# A nanobody against a DUF406 family protein from Paraferrimonas

The surface this nanobody covers on its target, a DUF406 family protein from Paraferrimonas, centres on a helix rich in alanine, leucine, isoleucine and methionine. Around that nonpolar patch lie loops and the end of another helix, which carry both acidic and basic side chains.

The target sequence, possibly one domain of the protein, is: MSNDNPLTQVADCCGNFVEIGTVISETDTEMTLNFGDINEASLAQLELQRQAIVARFDNAQVKQVEANGQLQLQVIFEVAAEKLIYQMSLR

The starting nanobody sequence is: QVQLQESGGGLVQAGGSLRLSCAKSGRTYRDEAMGWFRQAPGKEREFVAAITWEDGPTNYADSVKGRFTILRDKGMNTAYLQMNSLEPEDTAVYYCAALAYDPERKRGAFFWGQGTQVTVSS

Folding the sequences together gives this model.
Amino acid sequence: MSNDNPLTQVADCCGNFVEIGTVISETDTEMTLNFGDINEASLAQLELQRQAIVARFDNAQVKQVEANGQLQLQVIFEVAAEKLIYQMSLR
Amino acid sequence: QVQLQESGGGLVQAGGSLRLSCAKSGRTYRDEAMGWFRQAPGKEREFVAAITWEDGPTNYADSVKGRFTILRDKGMNTAYLQMNSLEPEDTAVYYCAALAYDPERKRGAFFWGQGTQVTVSS
Repeated sequence: MSNDNPLTQVADCCGNFVEIGTVISETDTEMTLNFGDINEASLAQLELQRQAIVARFDNAQVKQVEANGQLQLQVIFEVAAEKLIYQMSLR
Repeated sequence: QVQLQESGGGLVQAGGSLRLSCAKSGRTYRDEAMGWFRQAPGKEREFVAAITWEDGPTNYADSVKGRFTILRDKGMNTAYLQMNSLEPEDTAVYYCAALAYDPERKRGAFFWGQGTQVTVSS
């Protein structure tokens, strides 16, 4: 997968591109990670990311969500800087 | 707290070059990245360039690719922005930013410099 774009595009855990860095707002603290259809593999991938987030950011809130048969992890970071640090780690 | 000090701004003719410096000092955090943003009159602050501190990958806004180069000197704790082929549209206040992580508190933070004016005359 090509990552020729600047810091404003970072692949997430499932290969999706995540835009970062074009405008930084102190209120940009939320993200949603998509894991696709709900099955043992996607649940395991979600748990890996949940554990990585909570191990690194003491005040991050994570919530598993199932919507329209799709598995998601909703994340609220305490500050926008932590969201960016996490996004950079996905590349 | 972390302190960022920019230097190197000024007035330059179109087609010219400037090199900005941003020295970081103060409380020790783990450095994740440093970068440059700019804000022209009447516009929002926009991303220009960033460098991942430890291993050096860089990113640039499309509007500056091929003309600007971000560099870092880990020993001097300093980031640089080499700006070549400057255009009047590059006129802005340039802000240094640092993205840092405190592993003891498990928290990240952004820090901003006060800005340095770059003016490109036609």

Residues are numbered sequentially along each chain, with no antibody numbering scheme. Every edit is in the binder, and each design is compared with the baseline, the best design so far. All structures and outcomes here are computed predictions, and none has been checked by experiment.

## CDR1 and CDR2

What does E32I do in CDR1, where the binder's glutamate forms a salt bridge with target R56 and rests against target I85? The design is predicted to bind much more weakly, and it has no reliable placement on the target. Isoleucine could in principle suit the nonpolar I85, but it cannot pair with an arginine, so the lost negative charge is the likely cost.

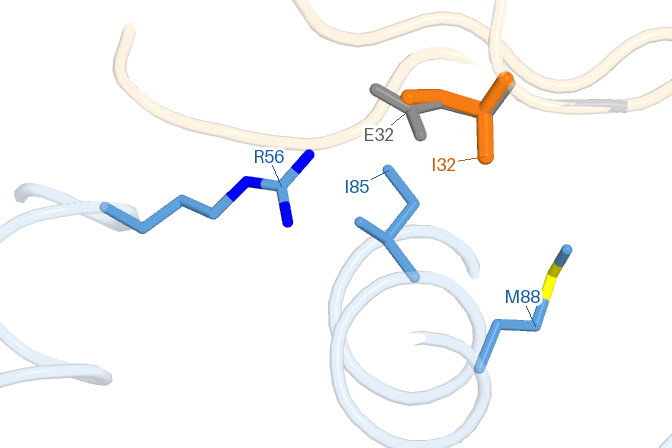
E32I is laid onto the earlier pose near target R56, I85 and M88, with the old side chain in gray, the new one in orange and target residues in blue. Throughout, dashed lines are the polar contacts of just the one model drawn; only those that persist from model to model count as bonds in the text.

How does P57Y fare in CDR2, where the proline makes no lasting contact with the target? This design is predicted to bind more tightly and becomes the baseline. The new tyrosine lies against target R91. An aromatic ring offers a broad face to an arginine side chain, and it probably extends the interface to a residue that proline cannot reach.

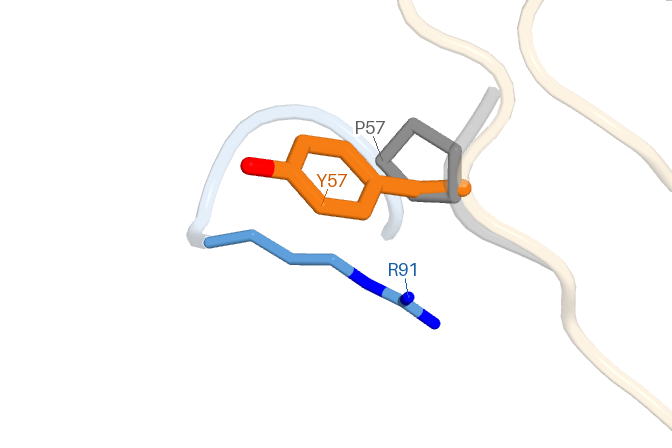
P57Y is shown beside target R91, with the old binder laid onto the new pose.

## CDR3 against the target helices

Binder Y101 hydrogen-bonds to the backbone of target R56 and nestles against target R56 and F57, so what happens with Y101W? The nanobody is predicted to bind far more weakly, with no dependable bound arrangement. Tryptophan is still aromatic, but it is bulkier and lacks the hydroxyl, which suggests that this site depends on the shape and hydrogen bonding of tyrosine.

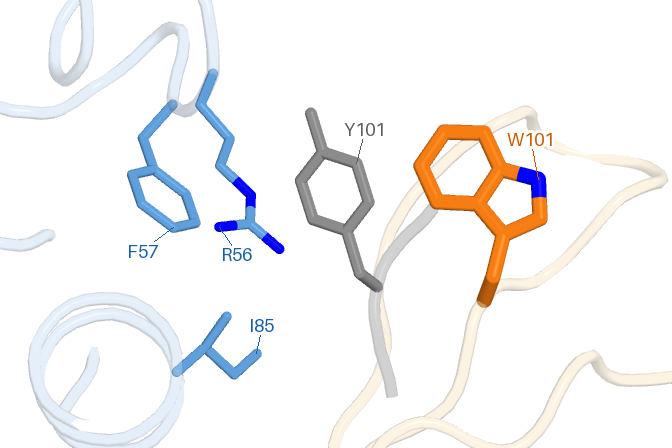
Y101W is laid onto the earlier pose beside target R56, F57 and I85.

What about F110W, at a phenylalanine that sits on target A80 and A81? It is predicted to bind more weakly than the baseline. The tryptophan touches target I24, A81 and L84, and binder F37 gains a contact with target I24, but the contact with A80 is gone. The larger ring may fit less neatly over the small alanines, despite reaching new neighbours.

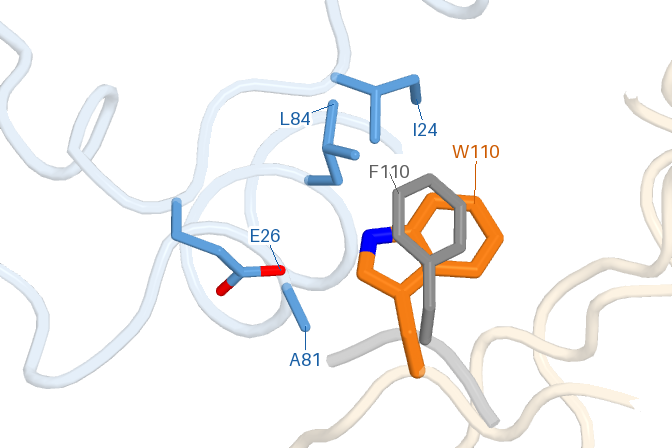
F110W appears in the new pose with target I24, E26, A81 and L84.

What follows from G108L, where the binder's glycine backbone hydrogen-bonds to target E82? The design is predicted to bind much more weakly, and its position on the target is uncertain. Glycine permits close approach and unusual backbone angles, so leucine probably either crowds the target or bends the loop away from this bond.

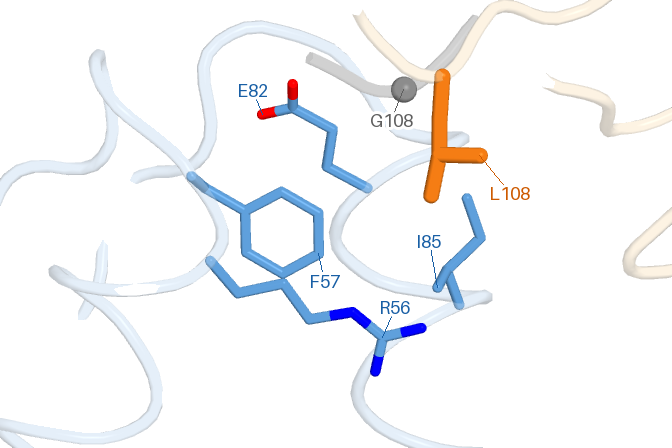
G108L is laid onto the earlier pose among target R56, F57, E82 and I85.

## Arginines at the rim

What is the effect of R30S in CDR1? This arginine lies near the like-charged target R56 in the starting design, though it has no stable contact in the baseline. The edited nanobody is predicted to bind more tightly, and R30S joins P57Y in the baseline. Serine makes no stable contact either, so direct contacts do not explain the gain. Reduced repulsion from target R56 is one possibility.

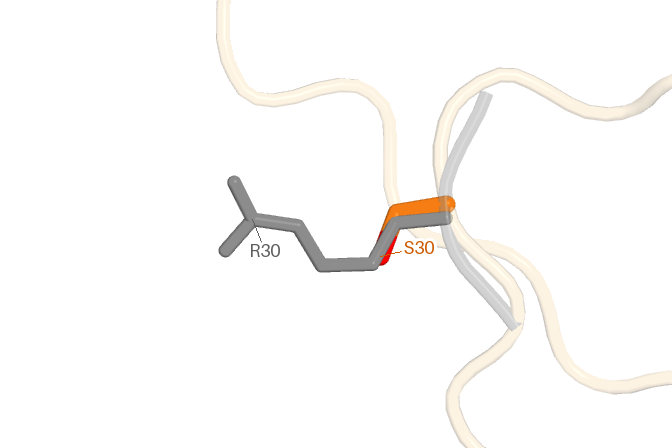
R30S is shown with no target residue close enough to draw.

How does R105T compare, replacing a CDR3 arginine that only grazes target D58? It is predicted to bind more weakly, so the arginine stays. Threonine grazes the same aspartate, and the contacts leave the difference unexplained. A longer-range attraction between the arginine and the acidic target residue may contribute.

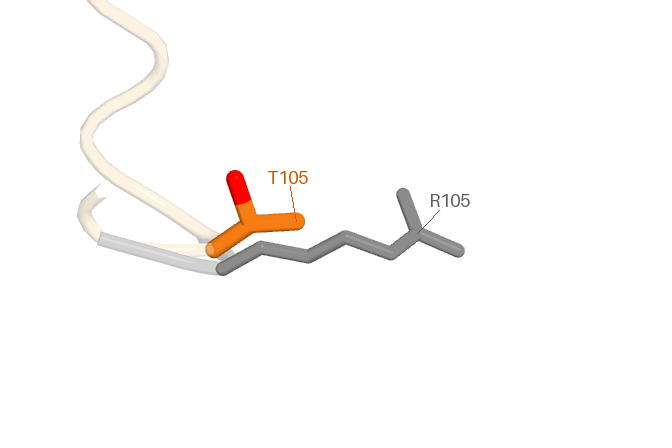
R105T is shown alone, since no target residue lies near enough to include.

## Along the CDR3 contact strip

Binder K106 lies against target F57 and D58, and its backbone hydrogen-bonds to that of D58. What does K106G do? The design is predicted to bind far more weakly and yields no trustworthy pose. Glycine could still form the backbone bond, but it removes the side-chain packing and the charge, and it may leave the loop too flexible to hold its place.

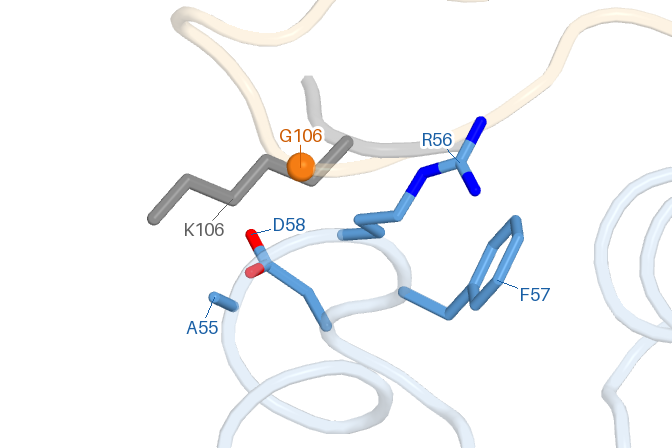
K106G is shown with target A55, R56, F57 and D58.

How does G108L behave on the baseline that now includes R30S, with the glycine backbone still bonded to target E82? Once more the nanobody is predicted to bind much more weakly, without a reliable pose. The apparent lack of room for leucine holds with either residue at binder position 30.

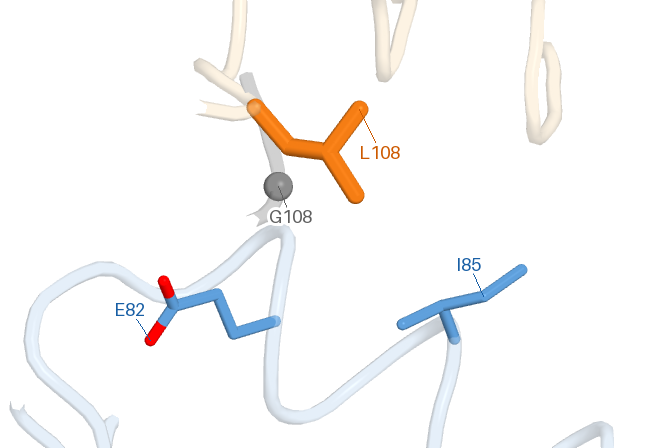
G108L is shown next to target E82 and I85.

What comes of F110Y, which adds a hydroxyl to the ring resting on target A80 and A81? This design is predicted to bind far more weakly. The pose shifts, and the tyrosine meets target I24 and A81. Binder A33 and L99 gain contacts with target M88 and A81 respectively, while in the framework, binder F37 leaves target E26 and binder E44 loses its hydrogen bond and packing with target S25. The hydroxyl may be hard to accommodate in this nonpolar spot, displacing the framework from the target loop.

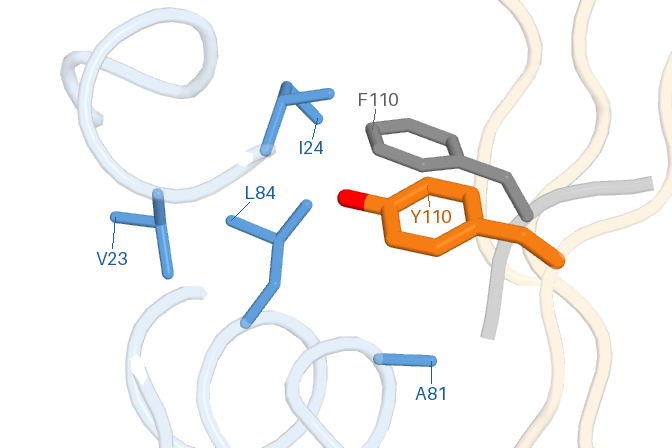
F110Y appears in the new pose with target V23, I24, A81 and L84.

What happens with Y101Q/R107Y, which replaces both the tyrosine against target R56 and F57 and the arginine that forms a salt bridge with target E78? The result is predicted to bind much more weakly, and no convincing complex emerges. Glutamine gives up the aromatic ring at one position, and tyrosine gives up the positive charge at the other. Either loss could matter, and this design cannot separate them.

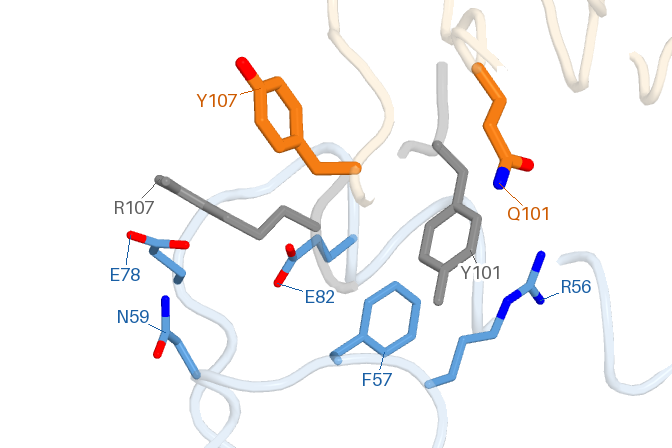
Y101Q/R107Y is laid onto the earlier pose with target R56, F57, N59, E78 and E82.

## Across the central helix and its flanking loops

How does Y57I/F110R fare, given that binder Y57 now lies against target M88 and R91, and binder F110 against target A80 and A81? It is predicted to bind more weakly. Isoleucine only brushes target R91, while the new arginine forms a salt bridge with target E26. The pose shifts, bringing binder L99 onto target A81 and separating binder F37 and E44 from target E26 and S25. The salt bridge apparently does not make up for the lost packing, though neither edit can be blamed alone.

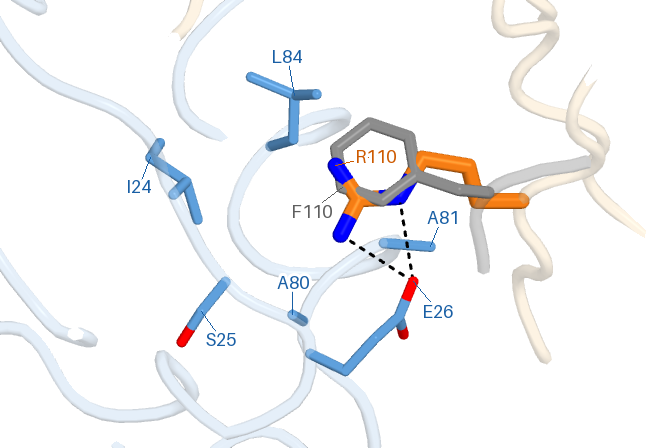
The F110R edit appears in the new pose with target I24, S25, E26, A80, A81 and L84.

What does E32L do to a binder whose glutamate pairs with target R56 and touches target I85? The design is predicted to bind far more weakly, with no well-defined placement. Leucine and isoleucine differ in branching yet give the same outcome, which points to the loss of a charged, polar group more than to a particular shape.

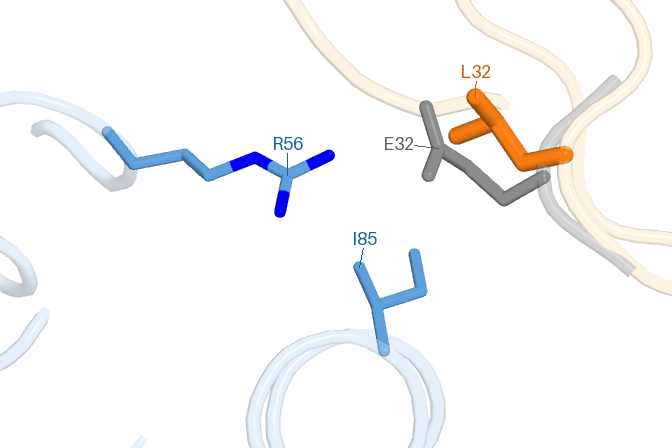
E32L is laid onto the earlier pose beside target R56 and I85.

And K106R, at the lysine that lies along target F57 and D58 and shares a backbone hydrogen bond with D58? It is predicted to bind about as tightly as the baseline, which keeps its lysine. Arginine retains the backbone bond, rests against target R56 and D58, and hydrogen-bonds to the backbone of target V54 and A55. Both it and binder R107 gain salt bridges with target D58. These extra polar contacts bring no clear benefit, perhaps because they replace equally good interactions with water.

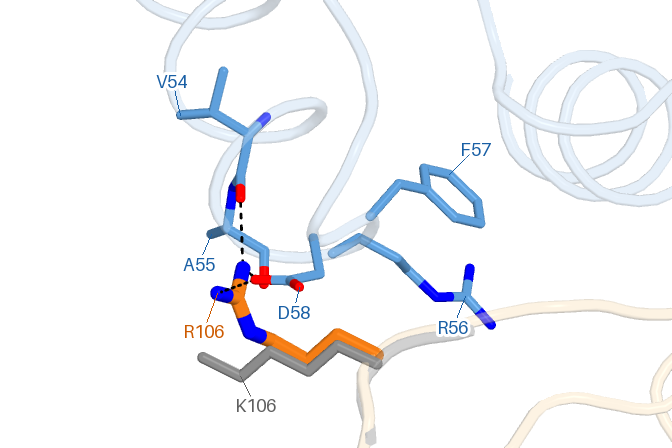
K106R is shown with target V54, A55, R56, F57 and D58.

What is the effect of F110M, which swaps the ring on target A80 and A81 for a flexible nonpolar chain? The nanobody is predicted to bind more weakly. Methionine keeps only the contact with A81. Binder A33 gains target M88, but binder F37 and E44 again lose their hold on target E26 and S25. Taken with the other edits here, this suggests that the site prefers the particular size and flat, nonpolar shape of phenylalanine.

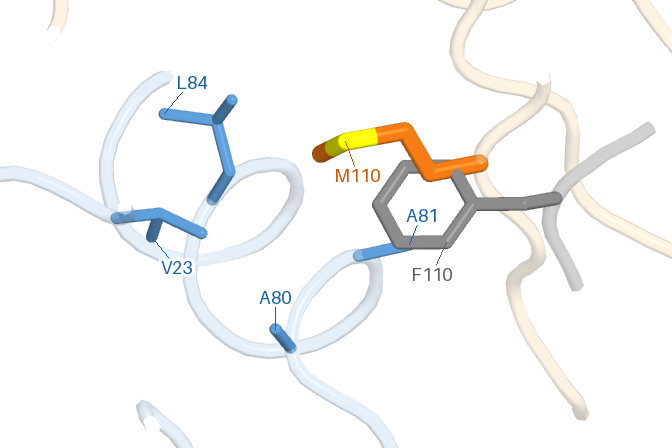
F110M is shown with target V23, A80, A81 and L84.

How does K106M compare, putting an uncharged chain of similar length in place of the lysine against target F57 and D58? It is predicted to bind more weakly. Methionine preserves the backbone bond to D58 and touches target A55, R56 and D58. Since glycine costs more and arginine costs about nothing, a long side chain and a positive charge near the aspartate probably both contribute.

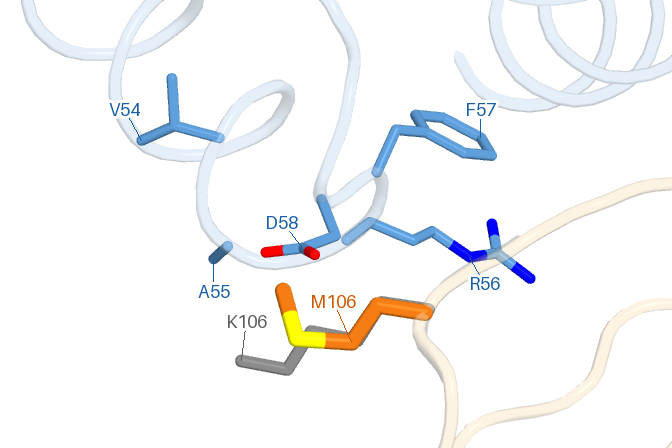
K106M is shown with target V54, A55, R56, F57 and D58.

What comes of A33D/L99I, where the CDR1 alanine lightly touches target M88 and the CDR3 leucine sits on target L84 and I85? This design is predicted to bind more tightly, and both edits enter the baseline. Isoleucine keeps the contacts with L84 and I85, while the aspartate has no steady partner. Binder K106 gains packing against target R56, binder F47 loses its packing on target I24, and binder E32 loses both its salt bridge with target R56 and its contact with target I85.

These contacts do not readily explain the gain, and neither edit is tested alone. Isoleucine may fit the helix better, or aspartate may make CDR1 more attractive to the target's basic residues. The result also suggests that binder E32 offers something beyond one fixed salt bridge.

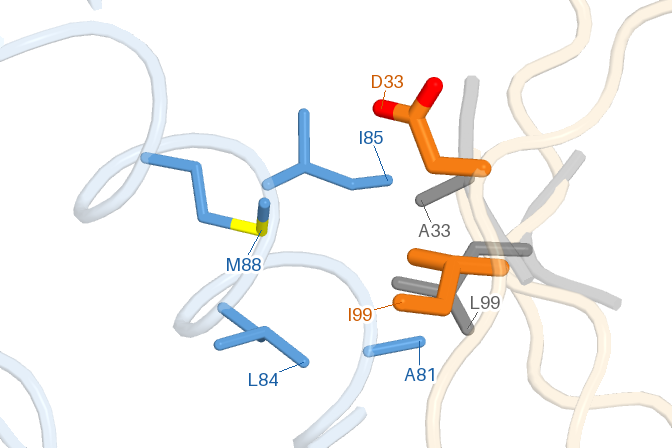
A33D/L99I is shown with target A81, L84, I85 and M88.

## The whole interface

The best design overall carries R30S/A33D/P57Y/L99I. It is predicted to bind much more tightly than the starting nanobody, and its interface is modelled with moderate confidence.

Its sequence is: QVQLQESGGGLVQAGGSLRLSCAKSGRTYSDEDMGWFRQAPGKEREFVAAITWEDGYTNYADSVKGRFTILRDKGMNTAYLQMNSLEPEDTAVYYCAAIAYDPERKRGAFFWGQGTQVTVSS

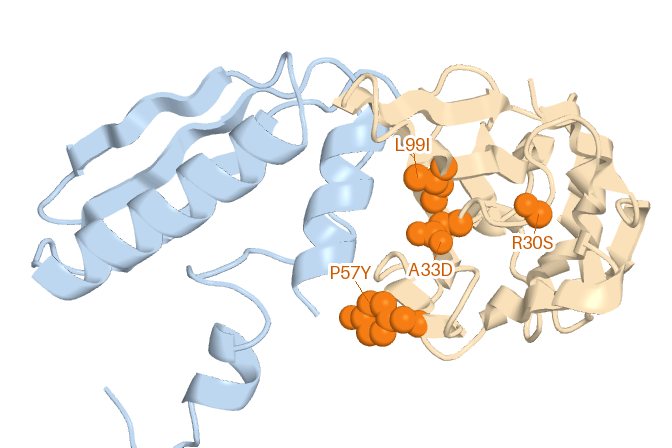
The final complex is shown with the target in pale blue, the binder in pale orange and the side chains that differ from the start as orange spheres.

The predictions favor a binder that covers the target's nonpolar helix with closely fitting side chains. Binder F110 sits over target A80, A81 and L84, and an aliphatic residue at binder position 99 lies on target L84 and I85. In CDR2, they favor tyrosine at position 57 against target R91, which also pairs with binder D55, while binder A50 and T52 cover target M88. Framework residues E44, F47 and W112 meet the target loop between G21 and E26, although no edit tests them directly.

Around that centre, the predictions favor keeping binder Y101 against target R56 and F57, a long positive side chain at 106 beside target D58, and glycine at 108 next to target E82. Arginine is preferred to threonine at binder position 105, and binder R107 pairs with target E78, though its separate contribution is untested. CDR1 does best with glutamate at 32 and serine in place of arginine at 30, while aspartate at 33 is supported only together with isoleucine at 99.

The binder edits to avoid, by these predictions, are nonpolar replacements at 32, tryptophan at 101, loss of length or charge at 106, bulk at 108, and larger, more polar or more flexible substitutes for phenylalanine at 110.